Designing a nanobody against an ABM domain-containing protein from Chloroflexota bacterium

Target sequence: MIVRALRLRVARPRVATFNALMRRQLALMREQPGLIYVRLARRILGDGGEEAILFEEWADADSLYAWVGPRLTEPRLVAGARELTEEIAVAHYEMLPEEGERDDAVDDQLPADVATPEFEGRAPGG

Starting nanobody (VHH), numbered sequentially along the chain: QVQLVESGGGLVQAGGSLRLSCAASGIILSKYISAWYRQDPGKQRALVARILSSGKTHYDDSVKGRFTISRDNAKNTVHLQMNSLKPEDTAVYYCNAVDILRAASYWGQGTQVTVSS

Structure prediction before any mutation:
Amino acid sequence: MIVRALRLRVARPRVATFNALMRRQLALMREQPGLIYVRLARRILGDGGEEAILFEEWADADSLYAWVGPRLTEPRLVAGARELTEEIAVAHYEMLPEEGERDDAVDDQLPADVATPEFEGRAPGG
Amino acid sequence: QVQLVESGGGLVQAGGSLRLSCAASGIILSKYISAWYRQDPGKQRALVARILSSGKTHYDDSVKGRFTISRDNAKNTVHLQMNSLKPEDTAVYYCNAVDILRAASYWGQGTQVTVSS
């Protein structure tokens, strides 16, 4: 499985219109063959603008290629949405298997010379 | 330095065949999605055929049954066997290779295919 993430920045005056267009984006994308999961997340910036992440999980590289073609870093958004953004960054990730998702006998036990992992440092204290 | 070099284009009569080749250096094609695109004057490049690293293929409807994409891993080349050529197949053909995770996309210089009636 391949993850495609778009990080989008939107200035405060454009946020409402952008979010409305992105609801349509999500609805249209859910019809796309090979798309497993799509969601939009956001954080509010200090100036009142927003940074959004469009998270797309694709079944395989072929399905994603059919969606975006050879211009891998170009966003594919509904008309008008791109013009409302200040910046867009596109990245692709391979979804790593979780325990129990593999049927092959790949041994993922820690090597004998590696201690059991712990989180480093101390918890922040008040 | 990554380089894709197409060859095998030329002039052929309708009903004839051509075999396009795309030789790669600087990358290992078996790890890439490879594709052939065509470009008509004044138009954007259009997908003709593609082959995944797994070997799975996809073809544009207009070429199904006539064209075959294949990859020779030992020679690091991808081919397009073009049979039963029609005048409508006349175009510049481009080799493309992509690596999704690295966001890498490479193109060749293109090779002219001309099909005379």

Every structure and binding outcome described here is computed, and none is measured.

1. The starting nanobody is the first template, and it receives A35M and S105M. Its A35, in CDR1, grazes target Y65, while S105, in CDR3, hydrogen-bonds to the backbone of target P70. The design ranks worse and has no reliable pose. Methionine cannot replace the serine hydroxyl and may crowd either site, but the two effects cannot be separated.

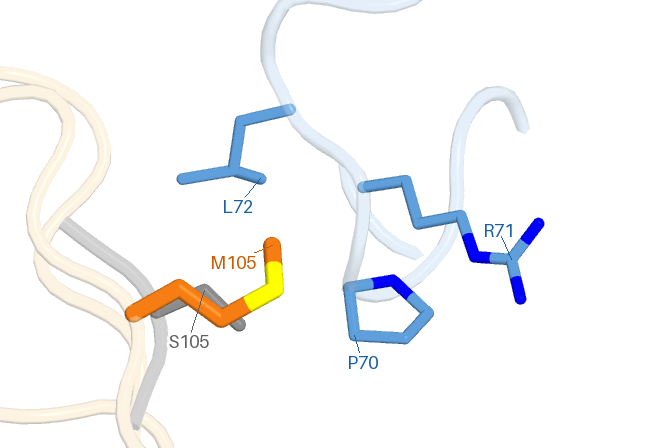
S105M, overlaid on the earlier pose near target P70, R71 and L72, with the old side chain gray, the new one orange and target residues blue. Throughout, dashed lines are the polar contacts of just the one model drawn; the text follows the consensus of the predictions, so the two can differ.

2. A104P changes a CDR3 alanine that only brushes target L72. Predicted binding is reduced, and the nanobody cannot be placed with confidence. So light a contact hardly explains this; proline may instead restrict the backbone shape the loop needs.

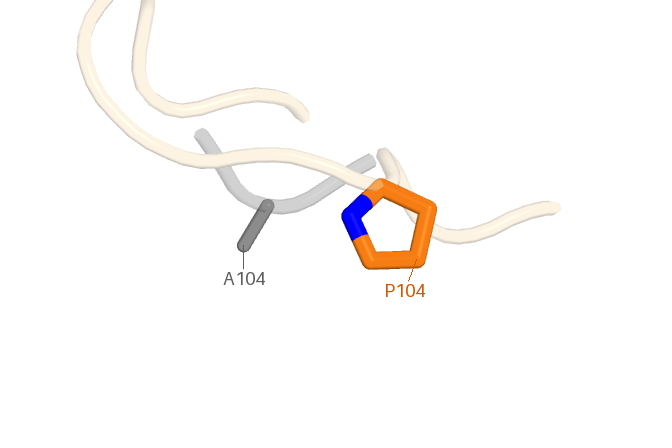
A104P, overlaid on the earlier pose, with no target residue near enough to draw.

3. A103V and S105F both enlarge CDR3 side chains. A103 lightly touches target L72 and T73, and S105 bonds to target P70. This pair ranks below the template, with an uncertain pose. The missing hydroxyl at 105 or the branching at 103 could be responsible.

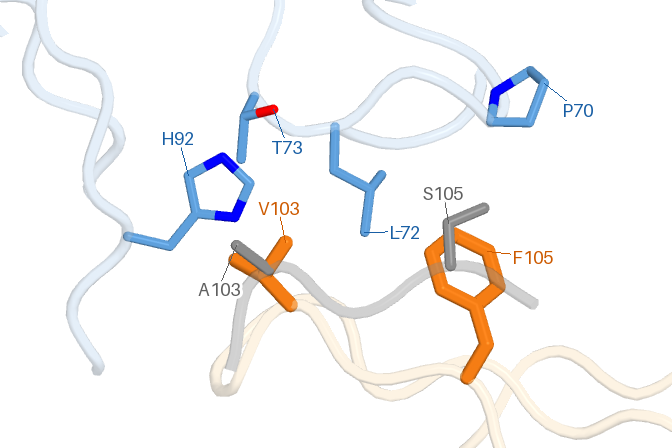
A103V and S105F beside target P70, L72, T73 and H92.

4. I100P is combined with S105I. In CDR3, I100 rests against target L64, L72 and H92 and makes a backbone hydrogen bond to H92; S105 holds target P70. Predicted binding is reduced, and no dependable pose emerges. Proline lacks an amide hydrogen and isoleucine a hydroxyl, so hydrogen bonding may suffer at both ends of this segment.

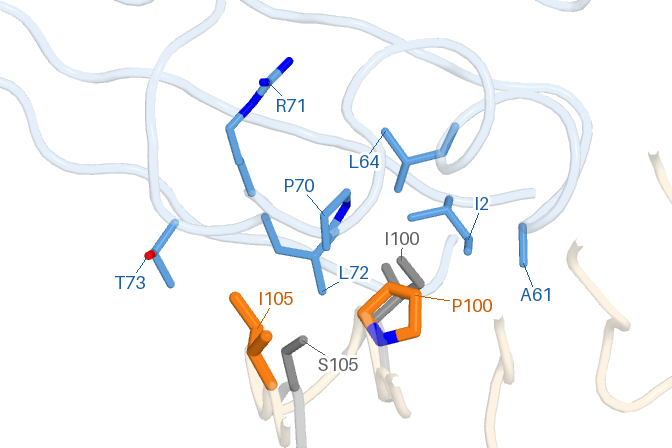
I100P and S105I near target L64, P70 and L72.

5. V98W comes with S105F. V98, in CDR3, lies against target Y65 and P70, the proline that S105 also bonds to. The result is a worse rank and an unsettled pose. Two large rings may be too much for a surface that accommodates valine and serine.

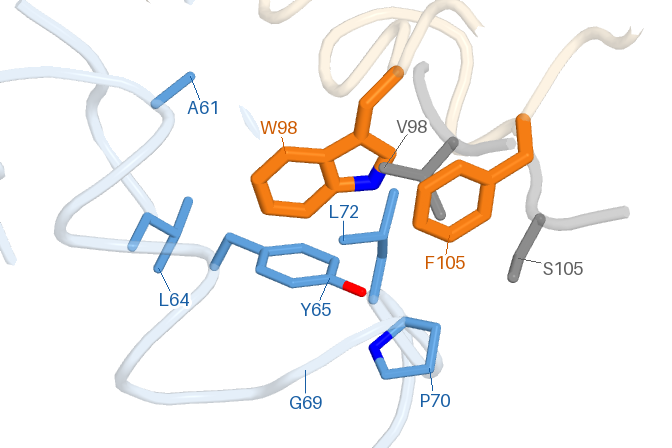
V98W and S105F around target Y65, P70 and L72.

6. L52E and L101F alter separate loops. L52, in CDR2, leans on target D62, and L101, in CDR3, covers target strand residues Y93 and E94. Predicted binding is reduced, with no trustworthy placement. Glutamate may be repelled by D62, or phenylalanine may fit the strand poorly.

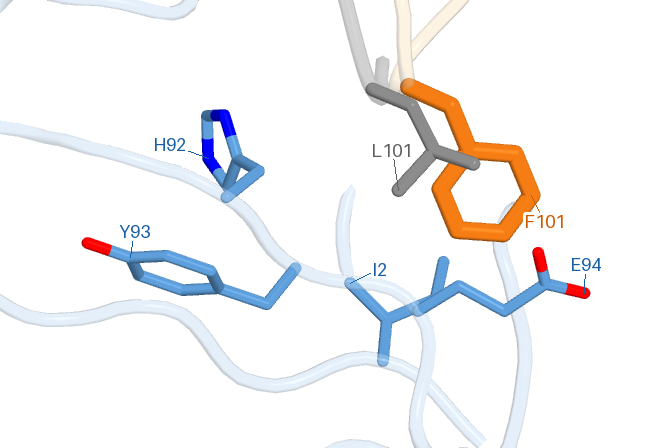
L101F near target I2, H92, Y93 and E94.

7. N96F and S105Y put rings in place of polar CDR3 residues. N96 hydrogen-bonds to target Y65, and S105 to target P70. The design ranks worse, and its pose is doubtful. Phenylalanine cannot make the asparagine's bond, and tyrosine probably holds its hydroxyl too far out to mimic serine.

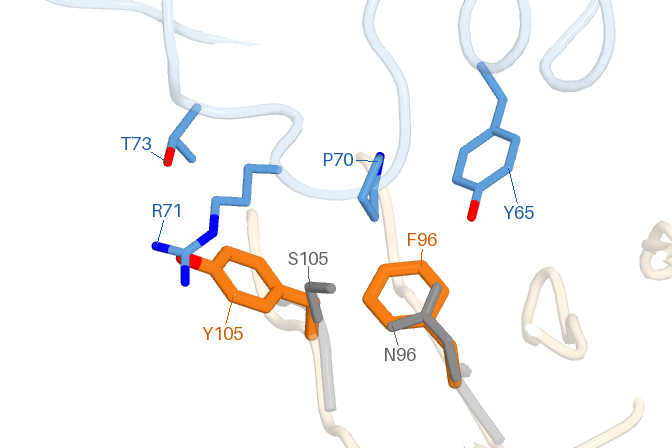
N96F and S105Y beside target Y65, P70 and R71.

8. A103S and A104I replace neighboring CDR3 alanines. Both skim target L72, and A103 also skims T73. Predicted binding is improved, so this design becomes the template. S103 gains a hydrogen bond to target H92, while I104 still only brushes L72. The new bond is a plausible contributor, although neither edit is tested alone.

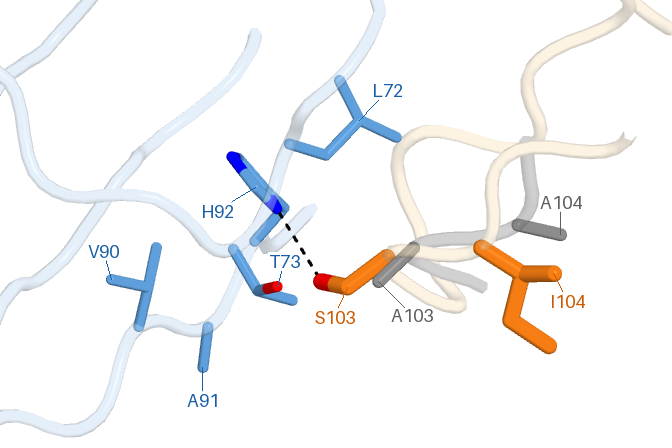
A103S and A104I near target L72, T73 and H92.

9. I100F replaces the isoleucine that sits against target A61, L64, L72 and H92 and bonds to H92 through its backbone. The design ranks better and is the new template. F100 keeps those neighbors and also reaches target I2, Y65 and V68. The hydrogen bonds from binder positions 100 and 103 to H92 disappear, so fuller burial in this largely hydrophobic pocket appears to outweigh them.

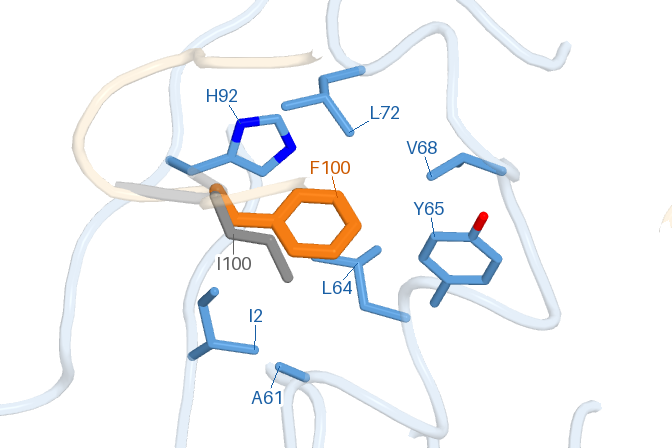
I100F among target I2, A61, L64, Y65, V68, L72 and H92.

10. L101Y is paired with S103D. In the template, L101 contacts target I2, Y93 and E94, and S103 is only just in touch with target L72. Predicted binding is greatly reduced, and the pose becomes unreliable. As in design 6, a ring at 101 may fit badly, but a charge beside the nonpolar L72 could also be costly.

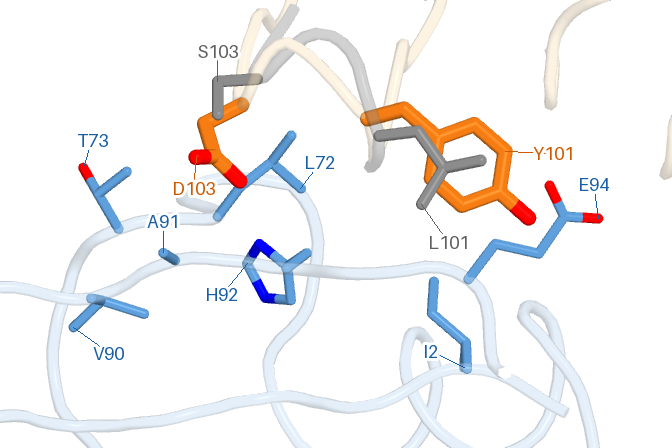
L101Y and S103D, overlaid on the earlier pose near target I2, L72, H92 and E94.

11. D99N removes a charge from CDR3, and L101I moves a branch closer to the backbone. D99 grazes target L72, while L101 lies on target I2, Y93 and E94. Predicted binding is improved, and both edits enter the template. N99 and I101 touch the same residues as their predecessors, so the contacts do not explain the gain. A neutral residue at 99 or isoleucine's preference for an extended backbone may help.

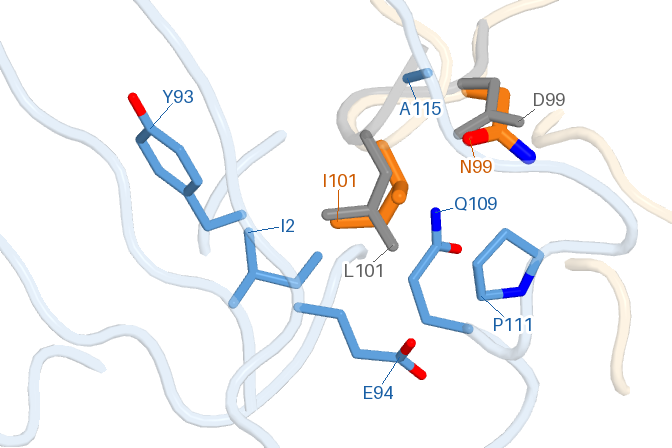
L101I and D99N, with the old binder overlaid on the new pose, near target I2, Y93 and E94.

12. I33V trims a methyl group from the CDR1 residue resting on target A61 and Y65. The design ranks worse, leaving the template as it is. V33 retains both partners, and binder F100 regains a contact with A61 that had lapsed in the template. The shorter side chain probably covers this patch of helix less completely.

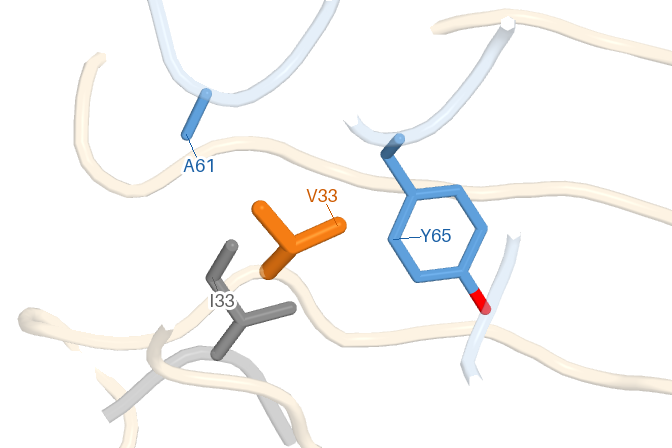
I33V against target A61 and Y65.

13. K31I and S103I introduce hydrophobic side chains. K31, in CDR1, has no lasting target contact, and S103 brushes target L72 and T73. The design ranks far worse, without a credible pose. Valine, aspartate and isoleucine at 103 all appear in poorer designs, suggesting a need for something small and neutral, though each comes with a second edit.

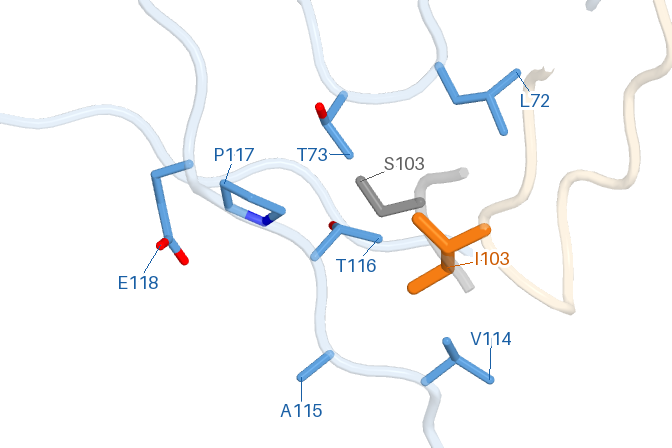
S103I near target L72, T73 and the A115 to E118 segment.

14. L52G removes the CDR2 side chain that leans on target D62, and I104A restores the original alanine at a position that skims target L72. Predicted binding is greatly improved, and this design takes over as template. G52 makes no persistent contact, A104 still skims L72, and binder F100 again touches target A61. Removing leucine from beside a charged aspartate may let the nanobody seat better, but the edit at 104 could share the credit.

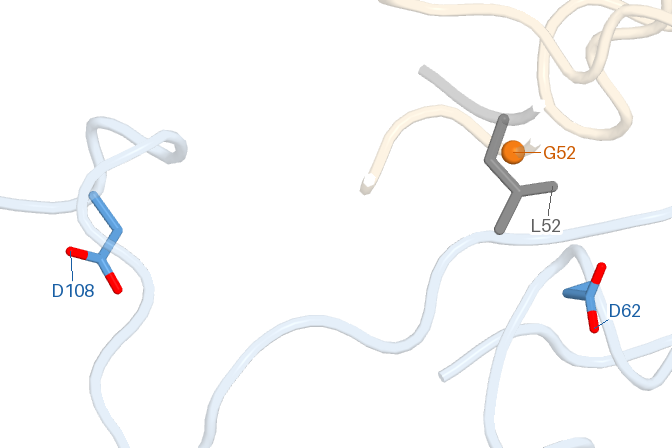
L52G near target D62 and D108.

15. K56D accompanies F100T. K56, in CDR2, lightly touches target D62, and F100 fills the pocket formed by target I2, A61, L64, Y65, V68, L72 and H92. The pair ranks far worse. T100 reaches only A61 and L64, and D56 has no stable contact. Binder I101 loses target Y93 and S105 stops resting on L72, although S103 recovers its bond to H92. The underfilled pocket is the likeliest cause, with repulsion between D56 and target D62 another possibility.

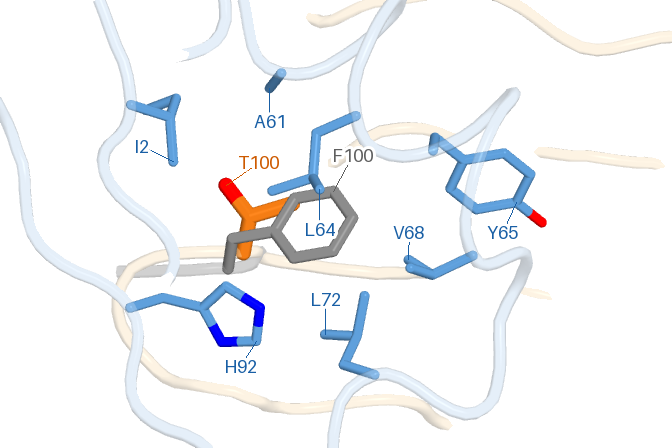
F100T among target I2, A61, L64, Y65, V68, L72 and H92.

Design 14 is the best overall. It carries L52G, D99N, I100F, L101I and A103S, ranks far better than the start, and has a confidently predicted interface.

Final nanobody: QVQLVESGGGLVQAGGSLRLSCAASGIILSKYISAWYRQDPGKQRALVARIGSSGKTHYDDSVKGRFTISRDNAKNTVHLQMNSLKPEDTAVYYCNAVNFIRSASYWGQGTQVTVSS

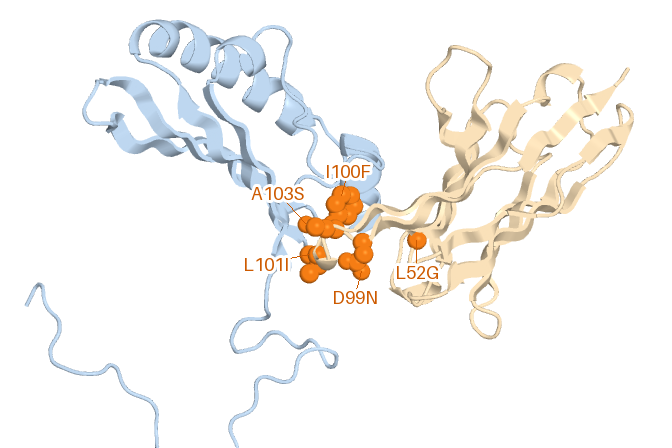
The final complex, with the target pale blue, the binder pale orange and side chains that differ from the start as orange spheres.

The predictions favor a binder that fills the pocket between the target's L64 to V68 helical segment, L72 and H92 with a large hydrophobic side chain, here F100. Target Y65 is the other focus: binder I33, R50 and V98 surround it, while N96 and framework Y37 hydrogen-bond to it. At 33, isoleucine is preferred over valine. Target P70 takes nonpolar contacts from binder Y37, V98 and W107, and a backbone hydrogen bond from S105. An aliphatic residue such as binder I101 suits target I2, Y93 and E94.

At the edges, the predictions favor small or neutral binder residues: G52, N99, S103 and A104. They argue against proline at 104 and, less firmly because the edits come in pairs, against proline or threonine at 100, rings at 96, 98 or 101, bulk at 103 or 105, and acidic residues facing target D62.